A glutamate in an exposed loop is the most distinctive residue of this site, lying beside a strand surface of phenylalanines and alanines. The target is the molybdopterin synthase sulfur carrier subunit from an unclassified Spirochaetota bacterium, and the binder is an antibody Fv. All structures and outcomes here are model predictions, so experiments might tell a different story.

Target sequence: MKITIKTFASLRDAAGFDEKEIIVPEGITIDEVVRRLSVSFEGLAARKGSLLYAVNEEYARPDTVLAEGDILAMFPPVSGG

Starting design: VH: QVQLVQSGAEVKKPGSSVKVSCKASGGNLDNLIISWVRQAPGQGLEWMGSIVISTGRANYAQKFQGRVTITADESTSTAYMELSSLRSEDTAVYYCARKKNFRFDHWGQGTLVTVSS VL: DIQMTQSPSSVSASVGDRVTITCRASQGTIGFLNWYQQKPGKAPKLLIYAVSSLQSGVPSRFSGSGSGTDFTLTISSLQPEDFATYYCQQGWRGVTFGQGTKVEIK

Computed backbone of the complex, before any changes:
């Protein structure tokens, strides 16, 4: 299935992209997508345990299952916390 | 340029339901997310819920869970909001708005729903 | 839910005045803090998004600032068309609006 990855704030520089379409297995979770991306994008690998996520502009937990056409947004951790 | 056109004003009795439509047209309608926001007379803005048009998946503000149903027709790029068990405090202008990049960049003209006996 | 508290509730001002409206979030919004203008009988209009970014077609006298939980909308020189109600809004966890600030002619 096709999904769109968007990076925000300082994560855009760390990841090296703002927006990217990728093809993934059906039923994949956010965690698994991030693990796969971390192989190709070292800036994400360094941060993957602390990222925040939204799916279709709604806050999402890492165990959220993705569907065809979903937009996964990725954000750096909130500072001060 | 994206435009959102809503159905016309309605007068309803307490205990009934209302269904308001919001048709999107023009511009780029990819990944369209429509939110519903209401405003009672002289009051502020209150988010009710949102829908992803292409998937029909909706989410709701906790206050409206169980009374509001948001649906979509992808073929016409139209969202619908149905509010049940109407009370006088549900009298409001109901807006639809496109949610994109975590903000509301386009708004419908609003639909006045009046609940009175 | 993230609660949004605006102040003041209203401002009485003259054309040319500098107007400042503040908005406080109960928790961080990770930069998804927006400002809207609403005139009577009209839908809200997006002015500022992502704390400080000016929406296309919005005059440069409008500006936004802030970080963490504290945010400010500023109108540097109030114009006759700026008499309206202003709302802040967070878009991070669901959607929450501030109560609004009415800017009125003095």
């Amino acid at each position: 299935m096709k999904i769109t990855i968007k990076t925000f704030a300082s994560l855009r520089d760390a990841a090296g992209f703002d927006e990217k379409e990728i093809i993934v297995p059906e039923g994949i979770t956010i965690d698994e997508v991030v693990r796969r991306l971390s192989v190709s994008f070292e800036g994400l690998a360094a941060r993957k345990g602390s990222l925040l996520y939204a799916v279709n502009e709604e806050y999402a937990r890492p165990d959220t299952v993705l569907a065809e056409g979903d937009i996964l947004a990725m954000f750096p951790p909130v500072s001060g916390g | 340029q994206v435009q959102l056109v809503q159905s016309g004003a309605e007068v309803k009795k307490p205990g009934s339901s209302v269904k308001v439509s919001c048709k999107a047209s023009g511009g780029n309608l990819d990944n369209l997310i429509i939110s519903w926001v209401r405003q009672a007379p002289g009051q502020g803005l209150e988010w009710m819920g949102s829908i992803v048009i292409s998937t029909g998946r909706a989410n709701y503000a906790q206050k409206f869970q169980g009374r509001v149903t948001i649906t979509a027709d992808e073929s016409t790029s139209t969202a619908y909001m149905e509010l049940s068990s109407l009370r006088s405090e549900d009298t409001a202008v109901y807006y639809c708005a496109r949610k994109k990049n975590f903000r509301f960049d386009h708004w419908g003209q609003g639909t006045l729903v009046t609940v009175s006996s | 839910d993230i609660q949004m508290t605006q102040s003041p509730s209203s401002v009485s001002a003259s054309v040319g005045d500098r107007v400042t409206i503040t908005c406080r979030a109960s928790q961080g919004t990770i930069g998804f803090l927006n400002w809207y203008q609403q005139k009577p009988g009209k839908a809200p209009k997006l002015l500022i998004y992502a704390v400080s970014s000016l929406q296309s077609g919005v005059p440069s006298r409008f500006s936004g600032s802030g970080s963490g939980t504290d945010f400010t909308l500023t109108i540097s020189s109030l114009q006759p068309e700026d008499f309206a109600t202003y709302y802040c809004q967070q878009g991070w966890r669901g959607v929450t609006f501030g109560q609004g600030t009415k800017v009125e002619i003095k």

Numbering runs sequentially along each chain, with no antibody scheme. The glutamate is target E57. Each mutant is built on the best design so far, the incumbent, and compared with it.

## Heavy-chain 31, light-chain 93

What happens with heavy-chain N31->D and light-chain R93->S? The mutant ranks lower. D31 still rests on target I71 but brings negative charge near target E19, while S93 gives up the arginine's packing on target Y59. Either could be costly.

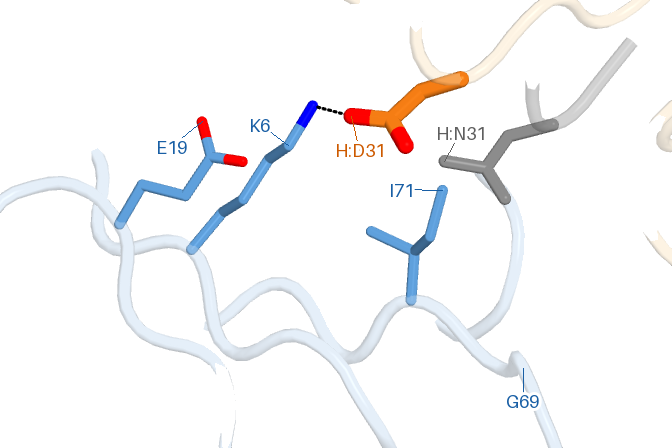
Heavy-chain N31->D near target E19 and I71, with the old side chain gray, the new one orange and target residues blue. In every panel, a dashed line is a polar contact in that particular model; the text goes by what most predictions agree on, which may be fewer bonds.

## Heavy-chain 99, light-chain 30

How do heavy-chain K99->N and light-chain I30->V fare? Predicted binding is far worse, with no reliable pose. In the incumbent, K99 hydrogen-bonds to the backbone of target E57, and I30 lies against target L52, F75 and V78. The shorter replacements may not reach these partners.

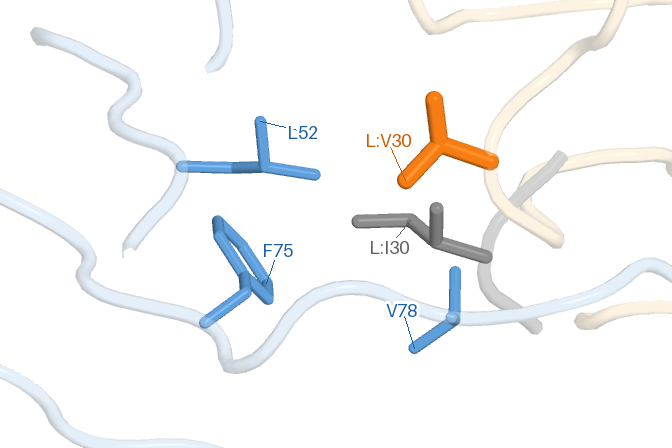
Light-chain I30->V beside target L52, F75 and V78.

## Heavy-chain 102

What does heavy-chain F102->L do? It is predicted to bind worse. The CDR-H3 phenylalanine packs against target F8, A54, E57 and F75. Leucine keeps the backbone hydrogen bond to E57 but loses F8 and A54, suggesting it underfills the space.

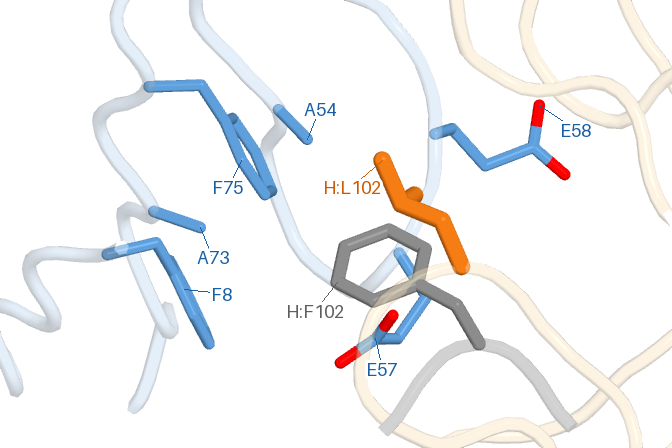
Heavy-chain F102->L among target F8, A54, E57 and F75.

## Heavy-chain 57

Where does heavy-chain R57->Y rank? Below the incumbent. The CDR-H2 arginine forms a salt bridge with target D70, whereas the uncharged tyrosine finds no lasting partner.

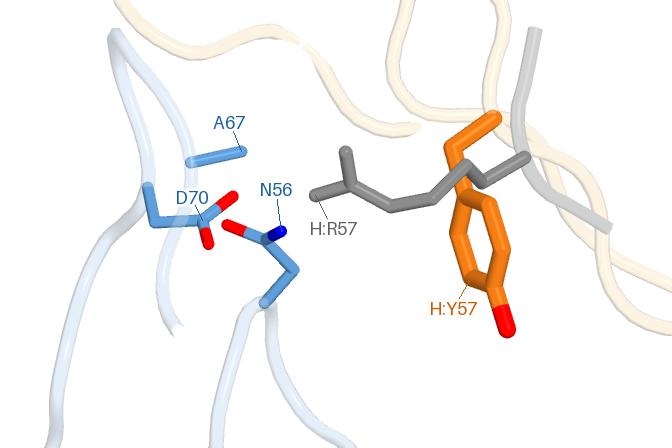
Heavy-chain R57->Y near target N56, A67 and D70.

## Both third loops

What comes of heavy-chain F102->A and R103->P with light-chain G91->I and R93->T? This mutant ranks far lower, and its placement is uncertain. Alanine removes the F102 ring, a plausible cause. However, R93 also packed on target Y59, and proline or a bulky residue replacing glycine could distort the loops.

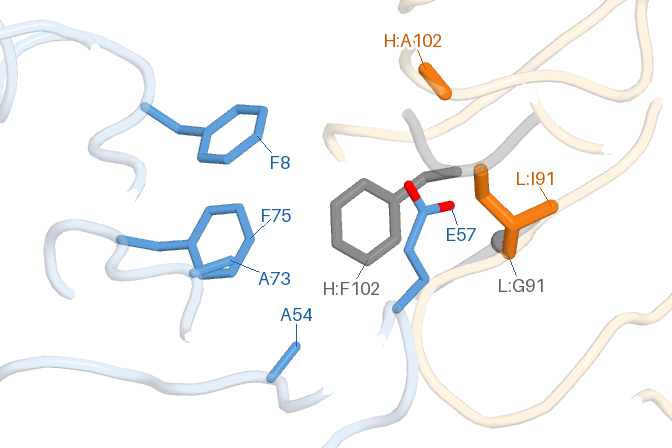
Heavy-chain F102->A and light-chain G91->I, laid onto the incumbent's pose, near target F8, E57 and F75.

## Heavy-chain 57 again

And heavy-chain R57->K? The ranking is about unchanged, and the incumbent stays. Lysine loses the salt bridge to target D70 and only grazes target A67. Given the tyrosine result, positive charge may matter more here than that particular bridge.

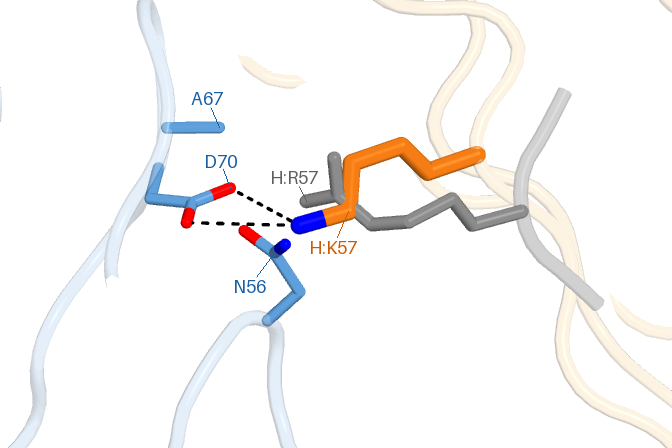
Heavy-chain R57->K near target A67 and D70.

## Heavy-chain 31 and 100

What follows from heavy-chain N31->H and K100->H? The pair is predicted to bind better and is carried forward. H31 packs on target I71 as asparagine did, and H100, like the lysine, only brushes target E57. These contacts do not explain the gain.

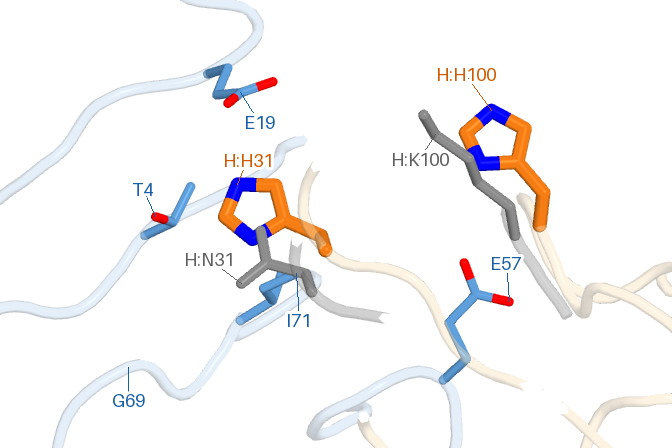
Heavy-chain N31->H and K100->H with target E19, E57 and I71.

## Light-chain 32 and 92 to 94

How does the design take light-chain F32->Y, W92->V, R93->W and G94->Y? It ranks far lower and has no dependable pose. All four original residues touch the target, with W92 spanning target L52, Y59 and F75. Valine probably cannot cover that surface, though the other changes may contribute.

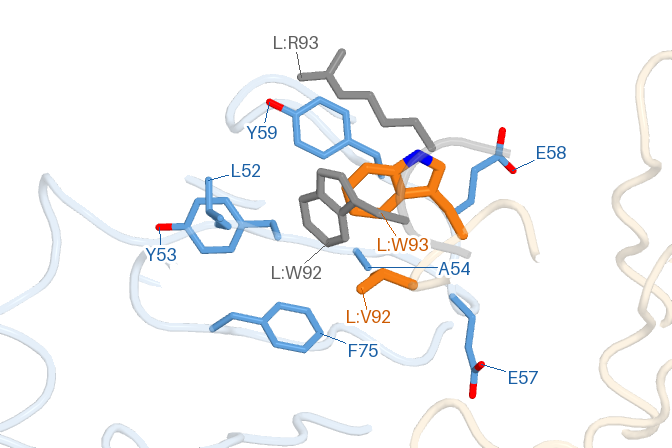
Light-chain W92->V and R93->W near target L52, Y59 and F75.

## Light-chain 32

What about light-chain F32->L? It ranks higher and joins the incumbent. Leucine keeps the contact with target F75. Elsewhere, heavy-chain F102 gains target A73, heavy-chain N101 hydrogen-bonds to target K6, and light-chain W92 gains target Y53, although hydrogen bonds to the backbone of target E68 and Y59 disappear. The smaller side chain may let its neighbours settle closer.

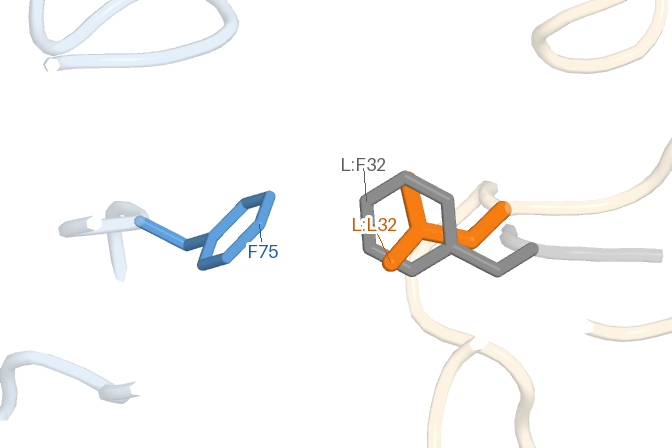
Light-chain F32->L against target F75.

## Heavy-chain 33 and 102

What is the effect of heavy-chain I33->F and F102->D? Binding is predicted to be far worse, and no convincing pose emerges. Aspartate would put negative charge on a mostly nonpolar patch beside target E57. Phenylalanine might also crowd target N56 and E57, where I33 sat.

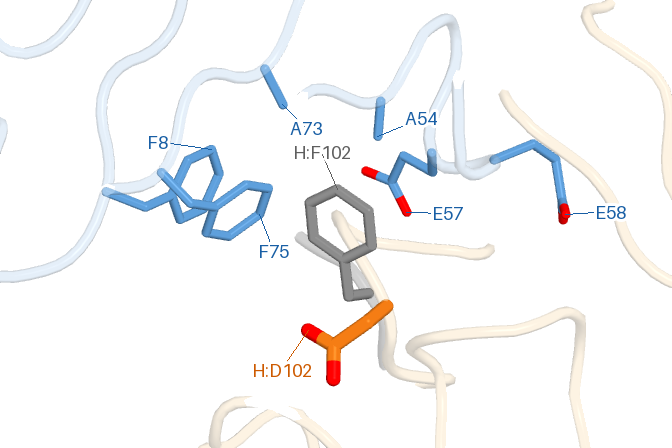
Heavy-chain F102->D, laid onto the incumbent's pose, among target F8, A54, E57 and F75.

## Heavy-chain 105 and CDR-L3

How does heavy-chain D105->S do with light-chain G91->S, R93->K and G94->R? The mutant ranks higher, and all four changes are kept. Contacts hardly differ: K93 packs on target Y59, R94 retains a backbone hydrogen bond to target E58, S91 skims target E57, and S105 has no steady partner. The extra net positive charge may suit this acidic loop, but no single change can be credited.

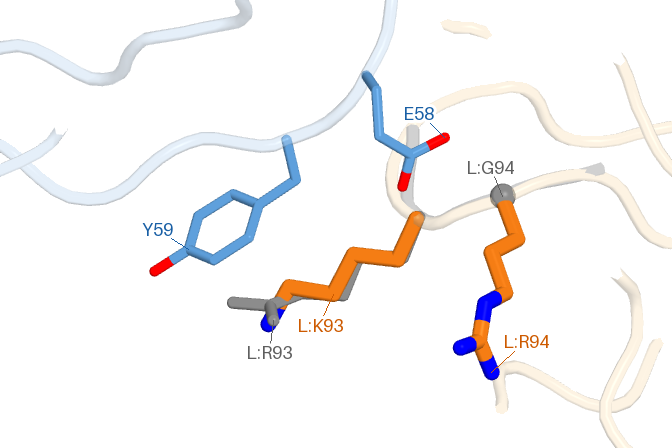
Light-chain R93->K and G94->R beside target E58 and Y59.

## Heavy-chain 30

Does heavy-chain D30->N matter? Predicted binding stays about level, so it is not adopted. Neither side chain makes steady contact with the target, which probably explains the indifference.

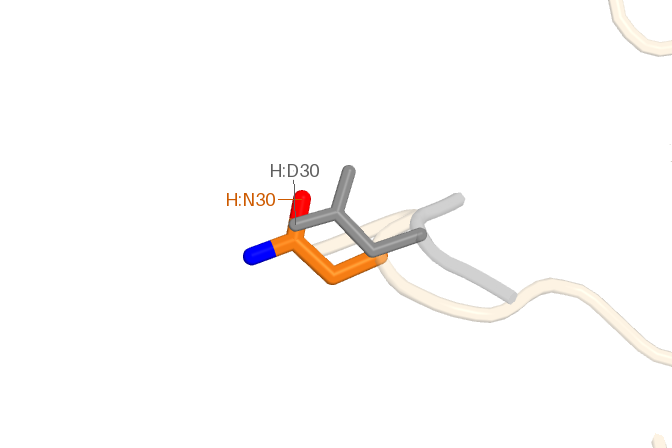
Heavy-chain D30->N, with no target residue close enough to draw.

## Heavy-chain 102 and three light-chain sites

Where do heavy-chain F102->K and light-chain L32->A, W92->Y and R94->K leave the design? Far lower in the ranking, without a trustworthy pose. F102, L32 and W92 all packed around target F75. Making one charged and shrinking the other two plausibly dismantles that cluster.

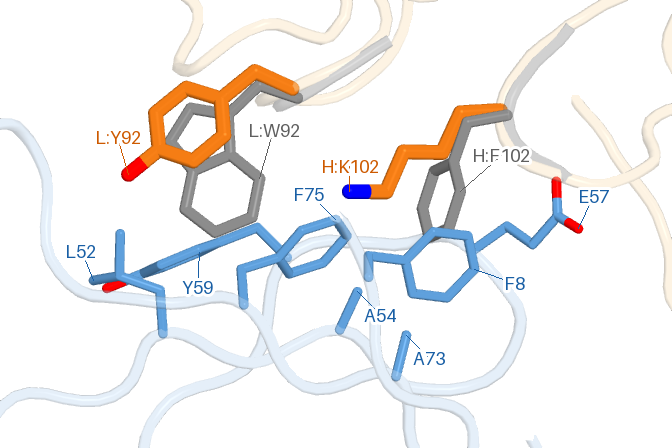
Heavy-chain F102->K and light-chain W92->Y, laid onto the incumbent's pose, near target F8, Y59 and F75.

## Heavy-chain 55 and 101

What do heavy-chain T55->K and N101->D bring? The mutant ranks about the same and is not kept. K55 adds a salt bridge to target D70 and a hydrogen bond to the backbone of target E68. D101 turns the hydrogen bond with target K6 into a salt bridge. But D101 also sits near negative target E57, and heavy-chain V52 loses target N56, so gains and losses may cancel.

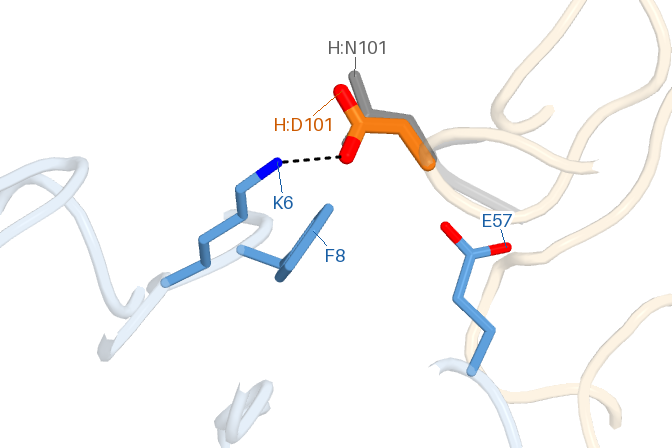
Heavy-chain N101->D with target K6, F8 and E57.

## Heavy-chain 59 and 102

What results from heavy-chain N59->S and F102->R? The design is predicted to bind far worse and cannot be placed with confidence. Serine may be too short for the hydrogen bond N59 made to target E58. Arginine, though opposite in charge to target E57, likely suits the nonpolar surface under F102 poorly.

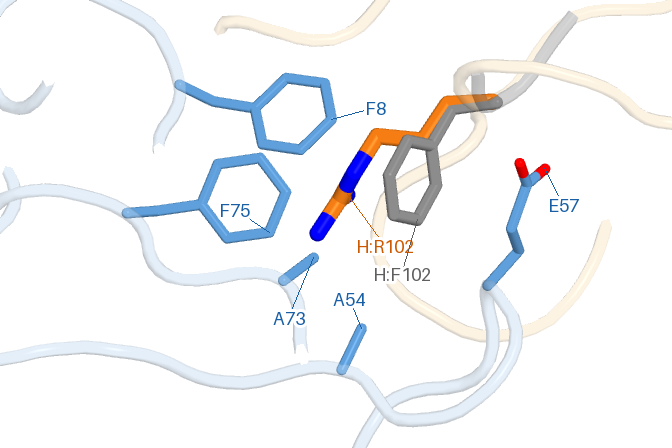
Heavy-chain F102->R, laid onto the incumbent's pose, among target F8, A54, E57 and F75.

## Heavy-chain 102 revisited

How does heavy-chain F102->L fare in the present incumbent? It ranks far lower, a larger drop than before. Leucine loses target F8, A54 and A73, and the pose shifts. New contacts with target E19, E68 and G69 apparently cannot compensate, while heavy-chain N101 loses target K6 and light-chain packing thins.

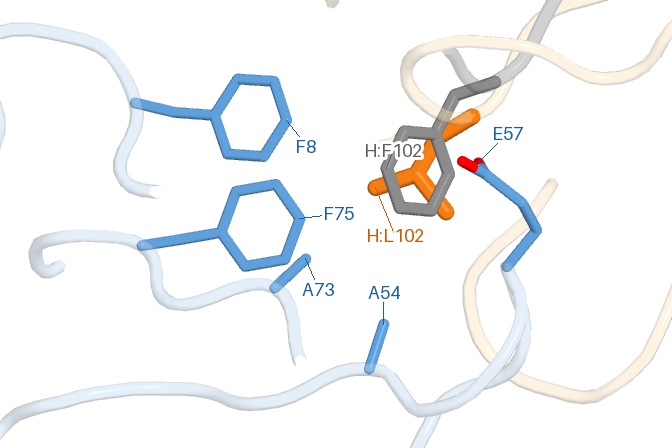
Heavy-chain F102->L near target F8, A54, A73 and F75.

## Aromatics at heavy-chain 33 and 102

What happens with heavy-chain I33->W and F102->Y? Predicted binding is far worse. W33 still packs on target N56 and E57, and Y102 keeps the phenylalanine's contacts except target A73. So small a difference hardly explains the drop. A buried hydroxyl or an oversized tryptophan could be responsible.

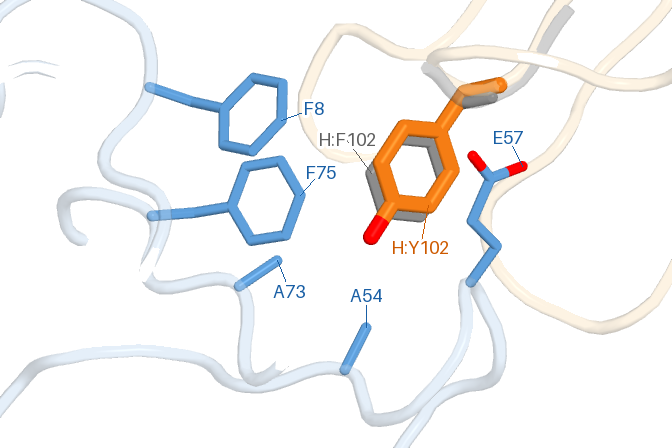
Heavy-chain F102->Y among target F8, A54, E57, A73 and F75.

## What the target wants

The best design carries heavy-chain N31->H, K100->H and D105->S with light-chain F32->L, G91->S, R93->K and G94->R. It ranks far higher than the start, and its modelled interface is confident.

Final design: VH: QVQLVQSGAEVKKPGSSVKVSCKASGGNLDHLIISWVRQAPGQGLEWMGSIVISTGRANYAQKFQGRVTITADESTSTAYMELSSLRSEDTAVYYCARKHNFRFSHWGQGTLVTVSS VL: DIQMTQSPSSVSASVGDRVTITCRASQGTIGLLNWYQQKPGKAPKLLIYAVSSLQSGVPSRFSGSGSGTDFTLTISSLQPEDFATYYCQQSWKRVTFGQGTKVEIK

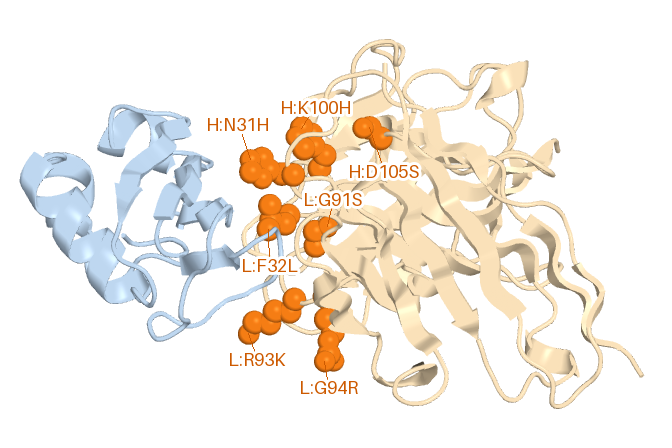
The final complex, with the target pale blue, the binder pale orange and side chains that differ from the start as orange spheres.

The predictions favor phenylalanine at heavy-chain 102, filling the patch formed by target F8, A54, A73 and F75. Every mutant replacing it ranks lower, although only leucine is tested alone. Light-chain I30, L32 and W92 complete the nonpolar cluster around target F75, with leucine preferred to phenylalanine at 32.

Around the target's acidic loop, the favored design keeps hydrogen bonds from heavy-chain K99 and N101 to E57, and from heavy-chain N59 and the light-chain R94 backbone to E58. Heavy-chain N101 also reaches target K6, heavy-chain H31 rests on target I71, and light-chain K93 lies along target Y59. Heavy-chain 57 does better with arginine or lysine than with tyrosine.

Above all, the predictions argue against smaller or charged residues at heavy-chain 102. On the weaker evidence of combined changes, they also discourage shrinking light-chain W92, placing bulky aromatics at heavy-chain 33, and adding negative charge near target E19.